# A nanobody on the helices of exodeoxyribonuclease 7

The surface this nanobody covers is mostly helical, with a short loop and a mix of greasy and charged side chains. It belongs to the small subunit of exodeoxyribonuclease 7 from Verrucomicrobiota. Every structure and binding outcome here is a computed prediction, and none comes from an assay.

Target sequence: MNVTFEEALSSLEKVVETLETGDIPLAELVKKYEEGLMFLKICENQLKDAELKIQQISQDNTQTTFNGLE

Starting nanobody: QVQLVETGGGLVQAGGSLRLSCAASGNIITTFFDGWFRQAPGKQRELVAAIFKRGGTKYADSVKGRFTISRDNTKGSVYLQMNSLKPEDTAVYYCAAFLFASSGPPGRYWGRGTQVTVSS

A model of the two together, with the target as the first chain:
């Protein structure tokens, strides 16, 4: 269904925990954090898209028939 | 808006000590980790110390045993205690915060940097 912002944030927190407890070289720390940050940005965009679709549904709620399909 | 301000740099003789401070301001939701970077002339900026949300710390081999990173959660400040300084430690030192704030994008935030010069 949807990957929530909370799920993406939790994934980033787990990445950071792995960096804290693991043997990763210090020079790699920022790179690995920024890879995890990309997941958070993707979910942020999905939230914006979902918000726009909700607004669209609210504006088009009487147009329920999809013409020519189904 | 998140702002980071470093203080505590200066000129010191080899064998001396300095304590750098980094004050963070803004509506910070969470901090994942903080770090101190340094950049010597003609070299790439390198991470020398990091402190994590849960208090774990990591250091570059070149500073291990001499530098200590710490954080005061009450003041929202991060510190770098630098002992037994060497001329090779001469650099601009930057604090960085890896955080999520209510009024800005999640990511990495930098201070303006503070010069540390260690004379022989």
């Amino acid at each position: 269904m949807n990957v929530t912002f909370e799920e993406a944030l939790s994934s980033l927190e787990k990445v950071v925990e792995t960096l804290e407890t693991g043997d990763i070289p210090l020079a790699e720390l920022v790179k690995k954090y920024e890879e995890g940050l990309m997941f958070l940005k993707i979910c942020e965009n999905q939230l914006k898209d979902a918000e726009l679709k909700i607004q669209q549904i609210s504006q088009d709620n009487t147009q329920t028939t999809f013409n020519g399909l189904e | 808006q998140v702002q980071l301000v470093e203080t505590g740099g200066g000129l010191v003789q080899a064998g001396g000590s300095l304590r750098l401070s980094c004050a963070a301001s803004g509506n910070i939701i969470t901090t994942f980790f903080d770090g101190w970077f340094r950049q010597a002339p003609g070299k790439q900026r390198e991470l020398v110390a990091a402190i994590f949300k849960r208090g774990g710390t990591k250091y570059a081999d070149s500073v291990k045993g001499r530098f200590t990173i710490s954080r005061d959660n009450t003041k929202g400040s991060v510190y770098l205690q630098m002992n037994s300084l060497k001329p090779e430690d001469t650099a601009v030192y930057y604090c960085a915060a890896f955080l999520f704030a209510s009024s800005g994008p999640p990511g990495r935030y930098w201070g303006r940097g503070t010069q540390v010069t260690v004379s022989s």

Residues are numbered sequentially along each chain, without an antibody numbering scheme. At the start, the binder's framework residues Phe37 and Leu47 cover target Leu26, Leu29 and Val30, while its three binding loops, CDR1 to CDR3, reach over the neighboring surface. Each round mutates the working design, the best so far, and is compared with it.

## The three loops and the helical face

Round 1. What happens when the binder takes Phe32 to Arg in CDR1, with Phe100 to Leu and Ala101 to Arg in CDR3?

Prediction: The variant is more likely to bind, by the model, and becomes the working design. The pose shifts. Phe32 lay against target Leu9, Leu12, Val16 and Tyr33, whereas Arg32 rests on Val16 and Leu19 and forms a salt bridge, a pairing of opposite charges, with Glu20. Position 100 leaves target Phe5 for Leu12, Tyr33, Gly36 and Leu37, and Arg101 reaches Leu40, where alanine had no steady contact. Binder Phe52 also moves toward target Thr21 and Gly22.

Matching charge to charge and leucine to a greasy patch plausibly helps, though no single mutation can take the credit.

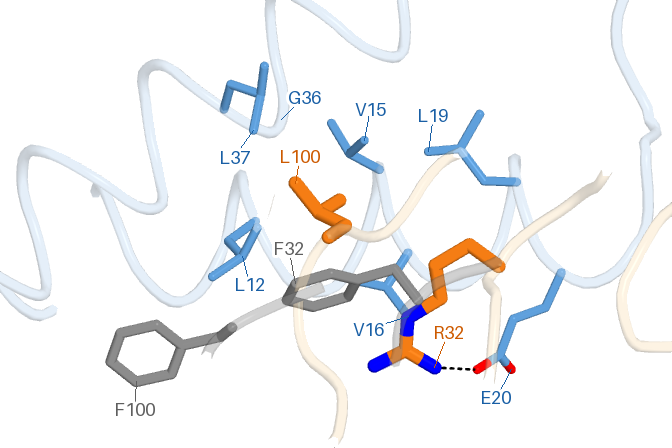
Phe32 to Arg and Phe100 to Leu near target Leu12, Val16, Glu20 and Leu37, with old side chains gray, new ones orange and target residues blue. The close-ups each come from a single predicted structure, whose polar contacts are dashed; a bond that most other predictions lack is treated as absent in the text.

Round 2. How does the binder fare with Phe33 to Leu in CDR1, plus Ala50 to Tyr and Tyr59 to Phe in CDR2?

Prediction: Together they are expected to destabilize the complex severely, and no reliable pose emerges. Phe33 covered target Leu19, Leu29 and Tyr33, which leucine may fill less well. Ala50 and Tyr59 only grazed target Leu26, and a tyrosine at 50 could crowd that spot.

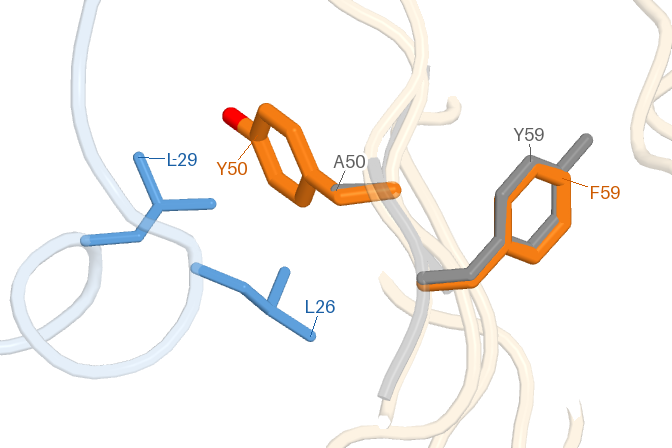
Ala50 to Tyr and Tyr59 to Phe, overlaid on the earlier pose by target Leu26 and Leu29.

Round 3. What about Lys53 to Ala and Tyr59 to Pro in CDR2, with Leu100 to Phe?

Prediction: By the model, binding is less likely. Ala53 makes a backbone hydrogen bond with target Glu20 but gives up lysine's salt bridge. Pro59 remains at the fringe, and binder Lys58 loses target Leu26. Phe100 adds target Leu19 and Leu40 to leucine's contacts, so a broader footprint does not guarantee a better design.

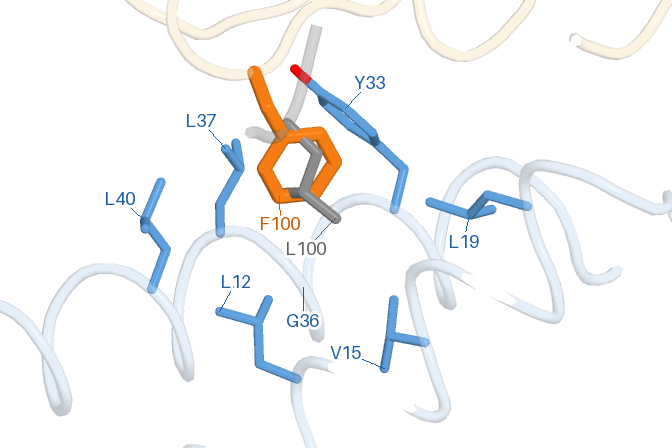
Leu100 to Phe among target Leu12, Leu19, Tyr33, Leu37 and Leu40.

Round 4. What does Leu99 to Pro do on its own in CDR3?

Prediction: It is predicted to destabilize the complex greatly. Leu99 made a backbone hydrogen bond to target Tyr33, and the variant cannot be placed with confidence. Proline lacks a backbone NH and restricts the chain, so it may disturb that bond with the loop as it stands.

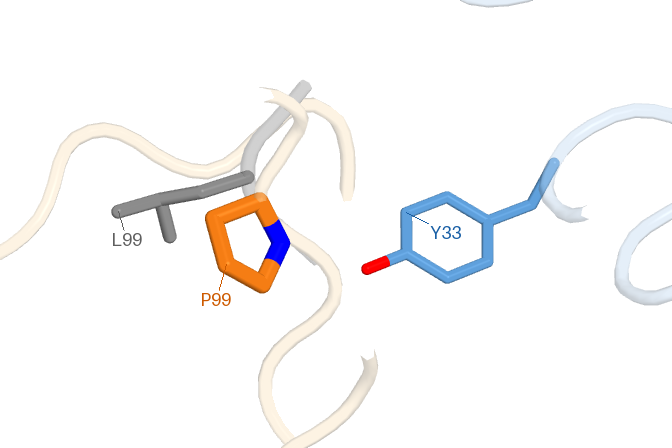
Leu99 to Pro beside target Tyr33.

## Around target Glu20 and Tyr33

Round 5. Where do Arg32 to Gln, Tyr59 to Phe and, in CDR3, Gly107 to Asn lead?

Prediction: This binder is less likely to bind, by the model. Neutral Gln32 keeps target Val16 but loses Leu19 and the Glu20 salt bridge. Binder Lys53 and Arg54 also lose their salt bridge and backbone bond, respectively, to Glu20. Phe59 still brushes target Leu26, and Asn107 preserves glycine's backbone bond to Tyr33, which leaves the looser hold on Glu20 as the likeliest cause.

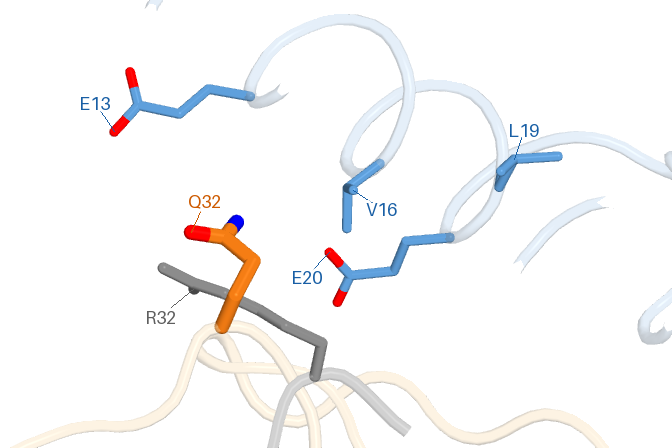
Arg32 to Gln near target Val16, Leu19 and Glu20.

Round 6. How does Lys53 to Arg compare?

Prediction: The swap is predicted to destabilize the complex. Both side chains lie against target Glu20 and form a salt bridge with it, so the contacts do not explain the difference.

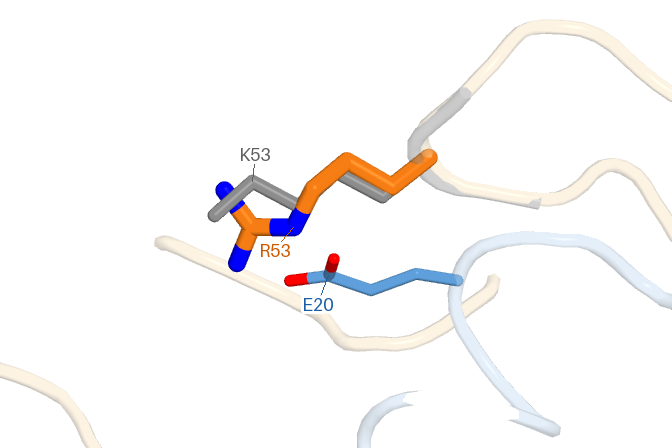
Lys53 to Arg at target Glu20.

Round 7. What follows from Phe52 to Lys in CDR2, with Phe98 to Leu and Gly107 to Phe in CDR3?

Prediction: Binding becomes far less likely in the model, which finds no convincing arrangement. Phe52 sat on target Thr21, Gly22 and Leu29, and Phe98 on Tyr33. Both rings go while a bulky one arrives at 107, and any of these changes could be responsible.

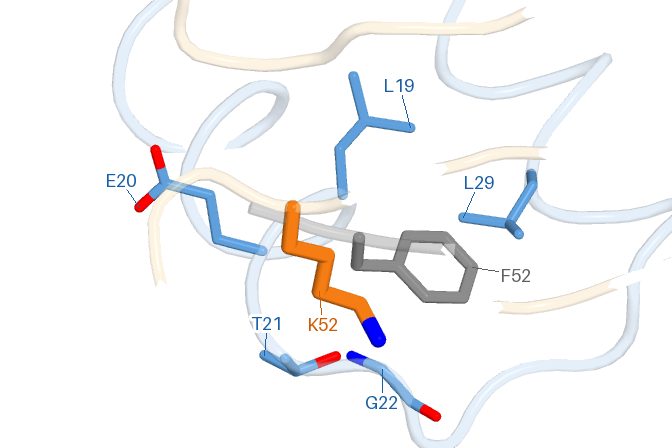
Phe52 to Lys near target Thr21, Gly22 and Leu29.

Round 8. And Gly107 to Ala alone?

Prediction: A large destabilization of the complex is predicted, with the pose left uncertain. Gly107 bonded to target Tyr33 through its backbone, and glycine allows conformations that other residues find costly. Yet asparagine kept that bond in round 5, so a simple lack of room cannot explain the result.

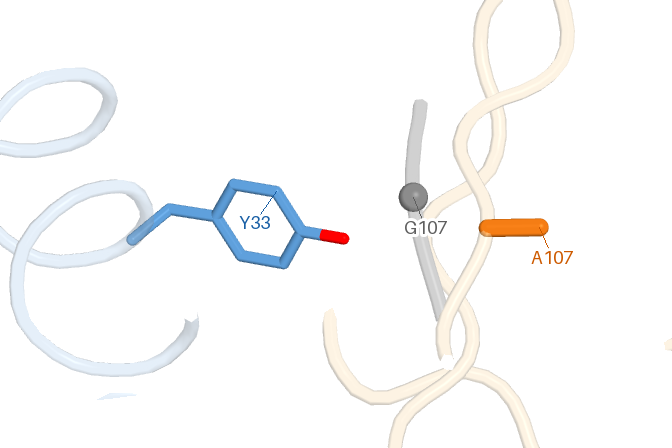
Gly107 to Ala, overlaid on the earlier pose at target Tyr33.

Round 9. What is the effect of Phe33 to Leu, Phe52 to Leu and Leu100 to Tyr?

Prediction: The model makes this variant much less likely to bind and cannot dock it reliably. Binder Phe33 and Phe52 both touched target Leu29, and leucines offer less surface there. Tyr100 also brings a polar hydroxyl toward the largely greasy patch around target Leu12 and Leu37. These possible costs cannot be separated.

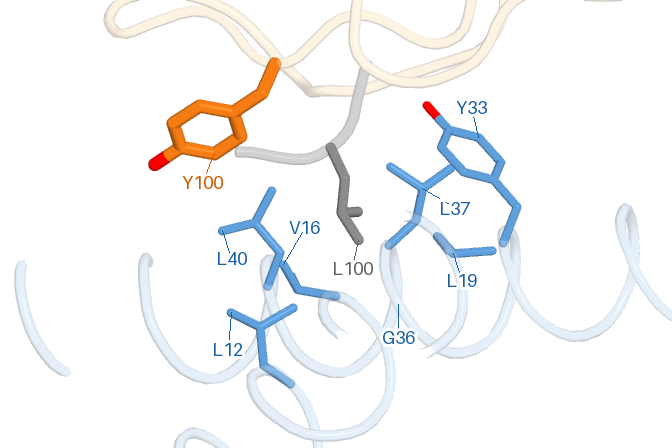
Leu100 to Tyr, overlaid on the earlier pose near target Leu12, Tyr33 and Leu37.

Round 10. What comes of Phe98 to Pro?

Prediction: This single mutation is expected to destabilize the complex sharply, leaving no trustworthy pose. Phe98 lay against target Tyr33. Proline removes that aromatic contact and constrains the base of CDR3, and either effect could matter.

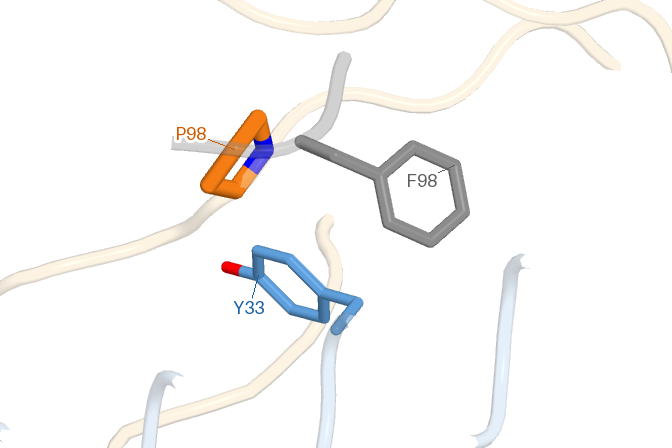
Phe98 to Pro, overlaid on the earlier pose beside target Tyr33.

## The target's loop and the helix beyond it

Round 11. How does Phe52 to Arg play out?

Prediction: The binder is far less likely to bind, by the model, and its placement is unresolved. Although target Glu20 is close, Phe52 rested on uncharged Thr21, Gly22 and Leu29. A flat, nonpolar ring probably suits that surface better than a flexible, charged chain.

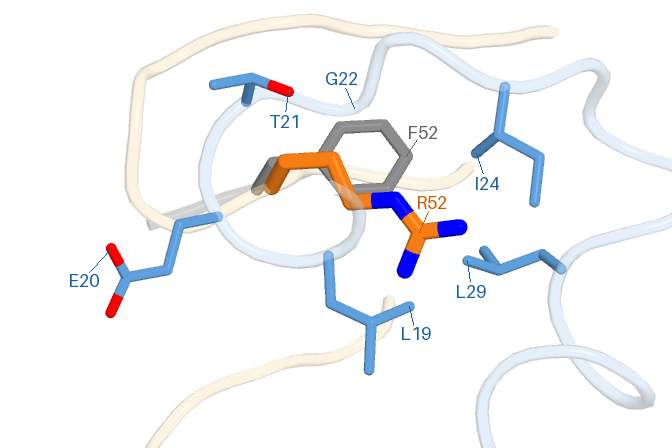
Phe52 to Arg, overlaid on the earlier pose near target Glu20, Thr21, Gly22 and Leu29.

Round 12. What if Arg54 to Tyr in CDR2 joins Phe98 to Gly and Gly107 to Asn?

Prediction: The trio is predicted to destabilize the complex heavily, and no clear binding mode remains. Arg54 lay along target Glu20 and Thr21, bonding backbone to backbone with Glu20. Tyrosine removes a positive charge beside that acid, while Gly98 leaves no side chain to meet target Tyr33. Either could contribute, as could Asn107.

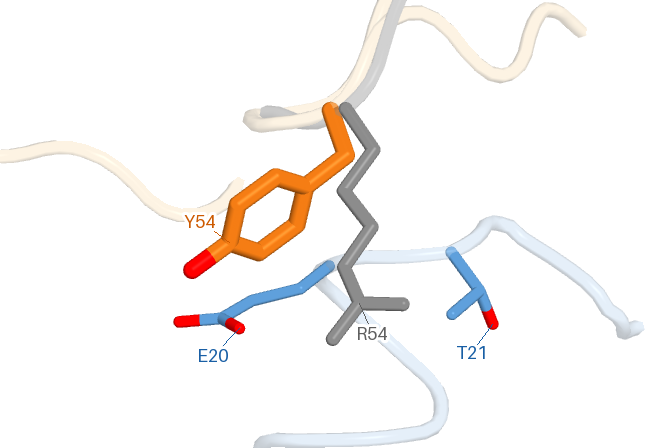
Arg54 to Tyr, overlaid on the earlier pose by target Glu20 and Thr21.

Round 13. How does CDR3 respond to Phe98 to Ile, Leu100 to Gln and Arg101 to Tyr?

Prediction: The modelled chance of binding drops steeply, with no dependable pose. Ile98 offers target Tyr33 no ring, Gln100 puts a polar amide where leucine met Leu12 and Leu37, and Tyr101 replaces the arginine on Leu40. A poorer nonpolar fit is a reasonable guess.

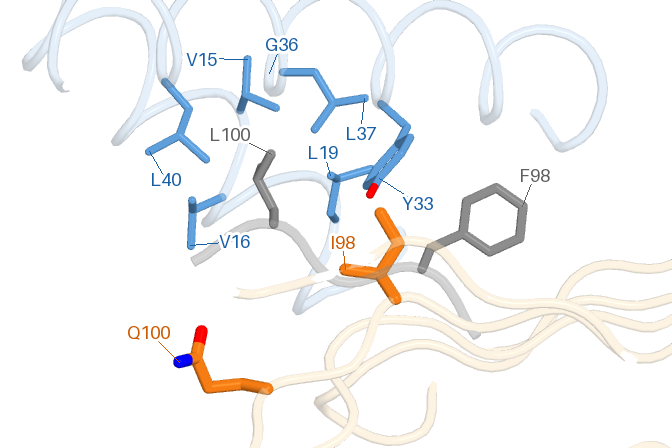
Leu100 to Gln and Phe98 to Ile, overlaid on the earlier pose near target Tyr33, Gly36 and Leu37.

Round 14. What do Phe52 to Gln, Phe98 to Leu and, in CDR3, Pro106 to Ala produce?

Prediction: The complex is predicted to be strongly destabilized, and the model settles on no firm pose. The rings facing target Leu29 and Tyr33 are gone, as is the rigid proline that touched Leu40. This fits a preference for phenylalanine at 52 and 98 without isolating either.

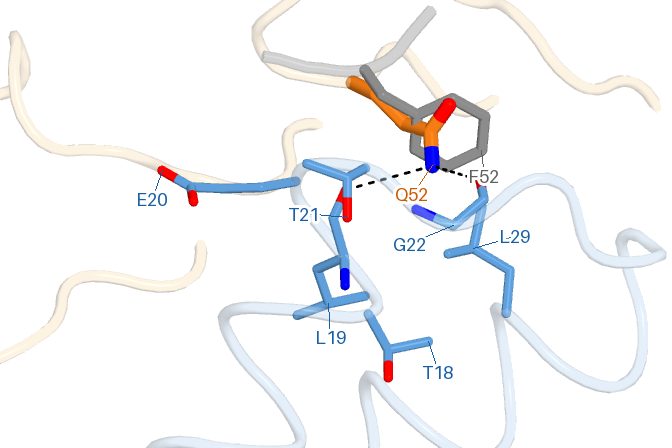
Phe52 to Gln near target Thr21, Gly22 and Leu29.

Round 15. What about Phe98 to Trp, Leu99 to Met and Pro106 to Phe?

Prediction: By the model, the result is much less likely to bind, and its position is in doubt. The original residues met target Tyr33 and Leu40. All the replacements are hydrophobic and Trp98 is still aromatic, which suggests that size and loop shape matter too.

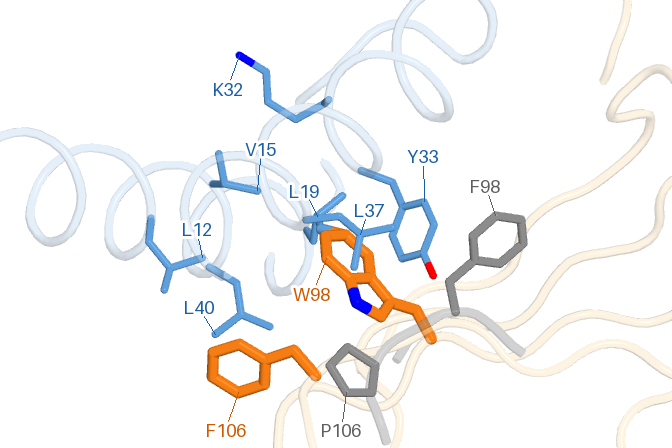
Phe98 to Trp and Pro106 to Phe near target Tyr33, Leu37 and Leu40.

## CDR3 along the helix from target Tyr33 to Glu44

Round 16. What does Ser102 to Leu change in CDR3?

Prediction: It is predicted to stabilize the complex and is carried into the working design. Serine had no lasting target contact, whereas Leu102 lies on target Leu40. Binder Leu100 now reaches Leu40 too, and Pro106 gains target Leu37. The leucine probably extends the hydrophobic interface and helps seat its neighbors.

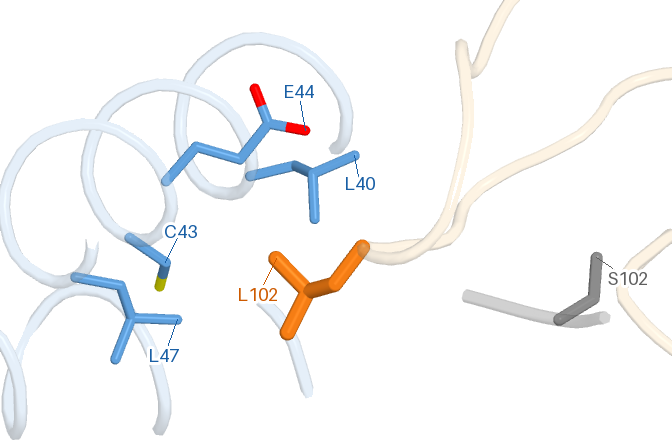
Ser102 to Leu near target Leu40 and Glu44, with the old binder overlaid on the new pose.

Round 17. How do Phe33 to Ile, Leu99 to Tyr and Leu102 to Val fare?

Prediction: They make binding far less likely, by the model, and yield no credible pose. Ile33 removes the ring from target Leu19, Leu29 and Tyr33. Tyr99 adds bulk where the backbone bonded to Tyr33, and the shorter Val102 may fall short of Leu40. Their separate effects are unknown.

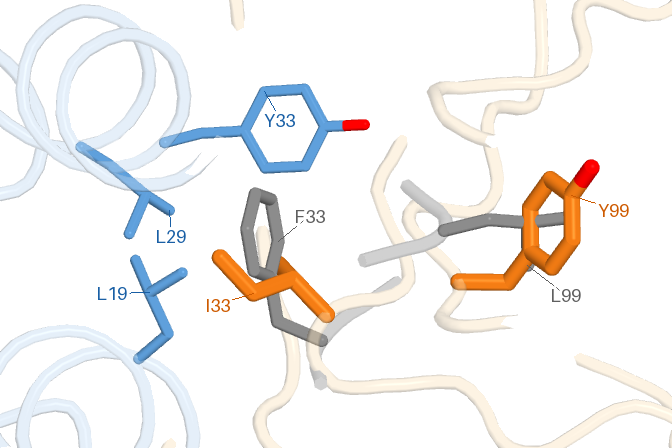
Phe33 to Ile and Leu99 to Tyr, overlaid on the earlier pose near target Leu19, Leu29 and Tyr33.

Round 18. What happens with Asp34 to Thr in CDR1, plus Leu99 to Pro and Arg108 to Gly in CDR3?

Prediction: The combination is more likely to bind, by the model, and all three mutations are kept. Position 34 has no steady target contact before or after. Pro99 and Gly108 only skim target Tyr33, and Arg108's salt bridge to target Glu34 disappears. However, binder Leu100 takes over the backbone hydrogen bond to Tyr33 while losing target Leu12, and Leu102 gains Lys41. Arg32 also loses some packing.

The proline that set the design back in round 4 now has different neighbors, including Leu102. Perhaps they let the loop rearrange, but the contacts do not show which mutation helps.

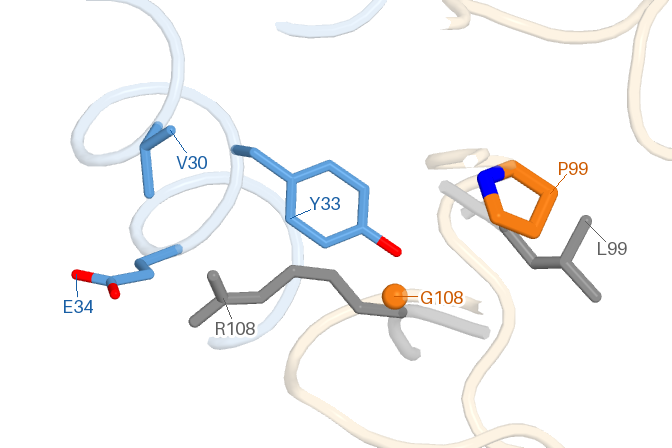
Arg108 to Gly and Leu99 to Pro near target Val30, Tyr33 and Glu34.

## The whole interface

The best design overall combines the mutations of rounds 1, 16 and 18. By the model it is far more likely to bind than the starting nanobody, though its predicted interface is only moderately confident.

Final nanobody: QVQLVETGGGLVQAGGSLRLSCAASGNIITTRFTGWFRQAPGKQRELVAAIFKRGGTKYADSVKGRFTISRDNTKGSVYLQMNSLKPEDTAVYYCAAFPLRLSGPPGGYWGRGTQVTVSS

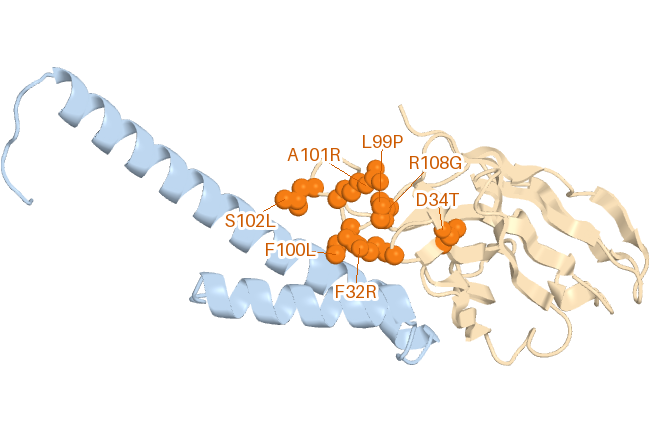
The final complex, with the target pale blue, the binder pale orange and side chains that differ from the start as orange spheres.

The predictions favor a binder that covers the target's nonpolar face and surrounds target Glu20 with positive charge. Binder Arg32, Lys53 and Arg54 supply that charge, with Arg54 also pairing with target Glu17, and lysine is preferred to arginine at 53.

Phenylalanine is favored at binder positions 33, 52 and 98, covering target Leu19, Leu29, Tyr33 and the edge of the loop, although only 52 and 98 are tested singly. Leucines at 100 and 102 follow the helix from target Tyr33 to Glu44, and the backbone of CDR3 keeps a hydrogen bond to Tyr33. The framework's Phe37 and Leu47 and CDR2's Lys58 are never mutated and complete the site around target Leu26.

The predictions argue against a positive charge at 52, proline at 98, alanine at 107 and combinations that strip charge from around target Glu20. Proline at 99 is favored only in the company of the other CDR3 and CDR1 mutations, so it is best judged together with its surroundings.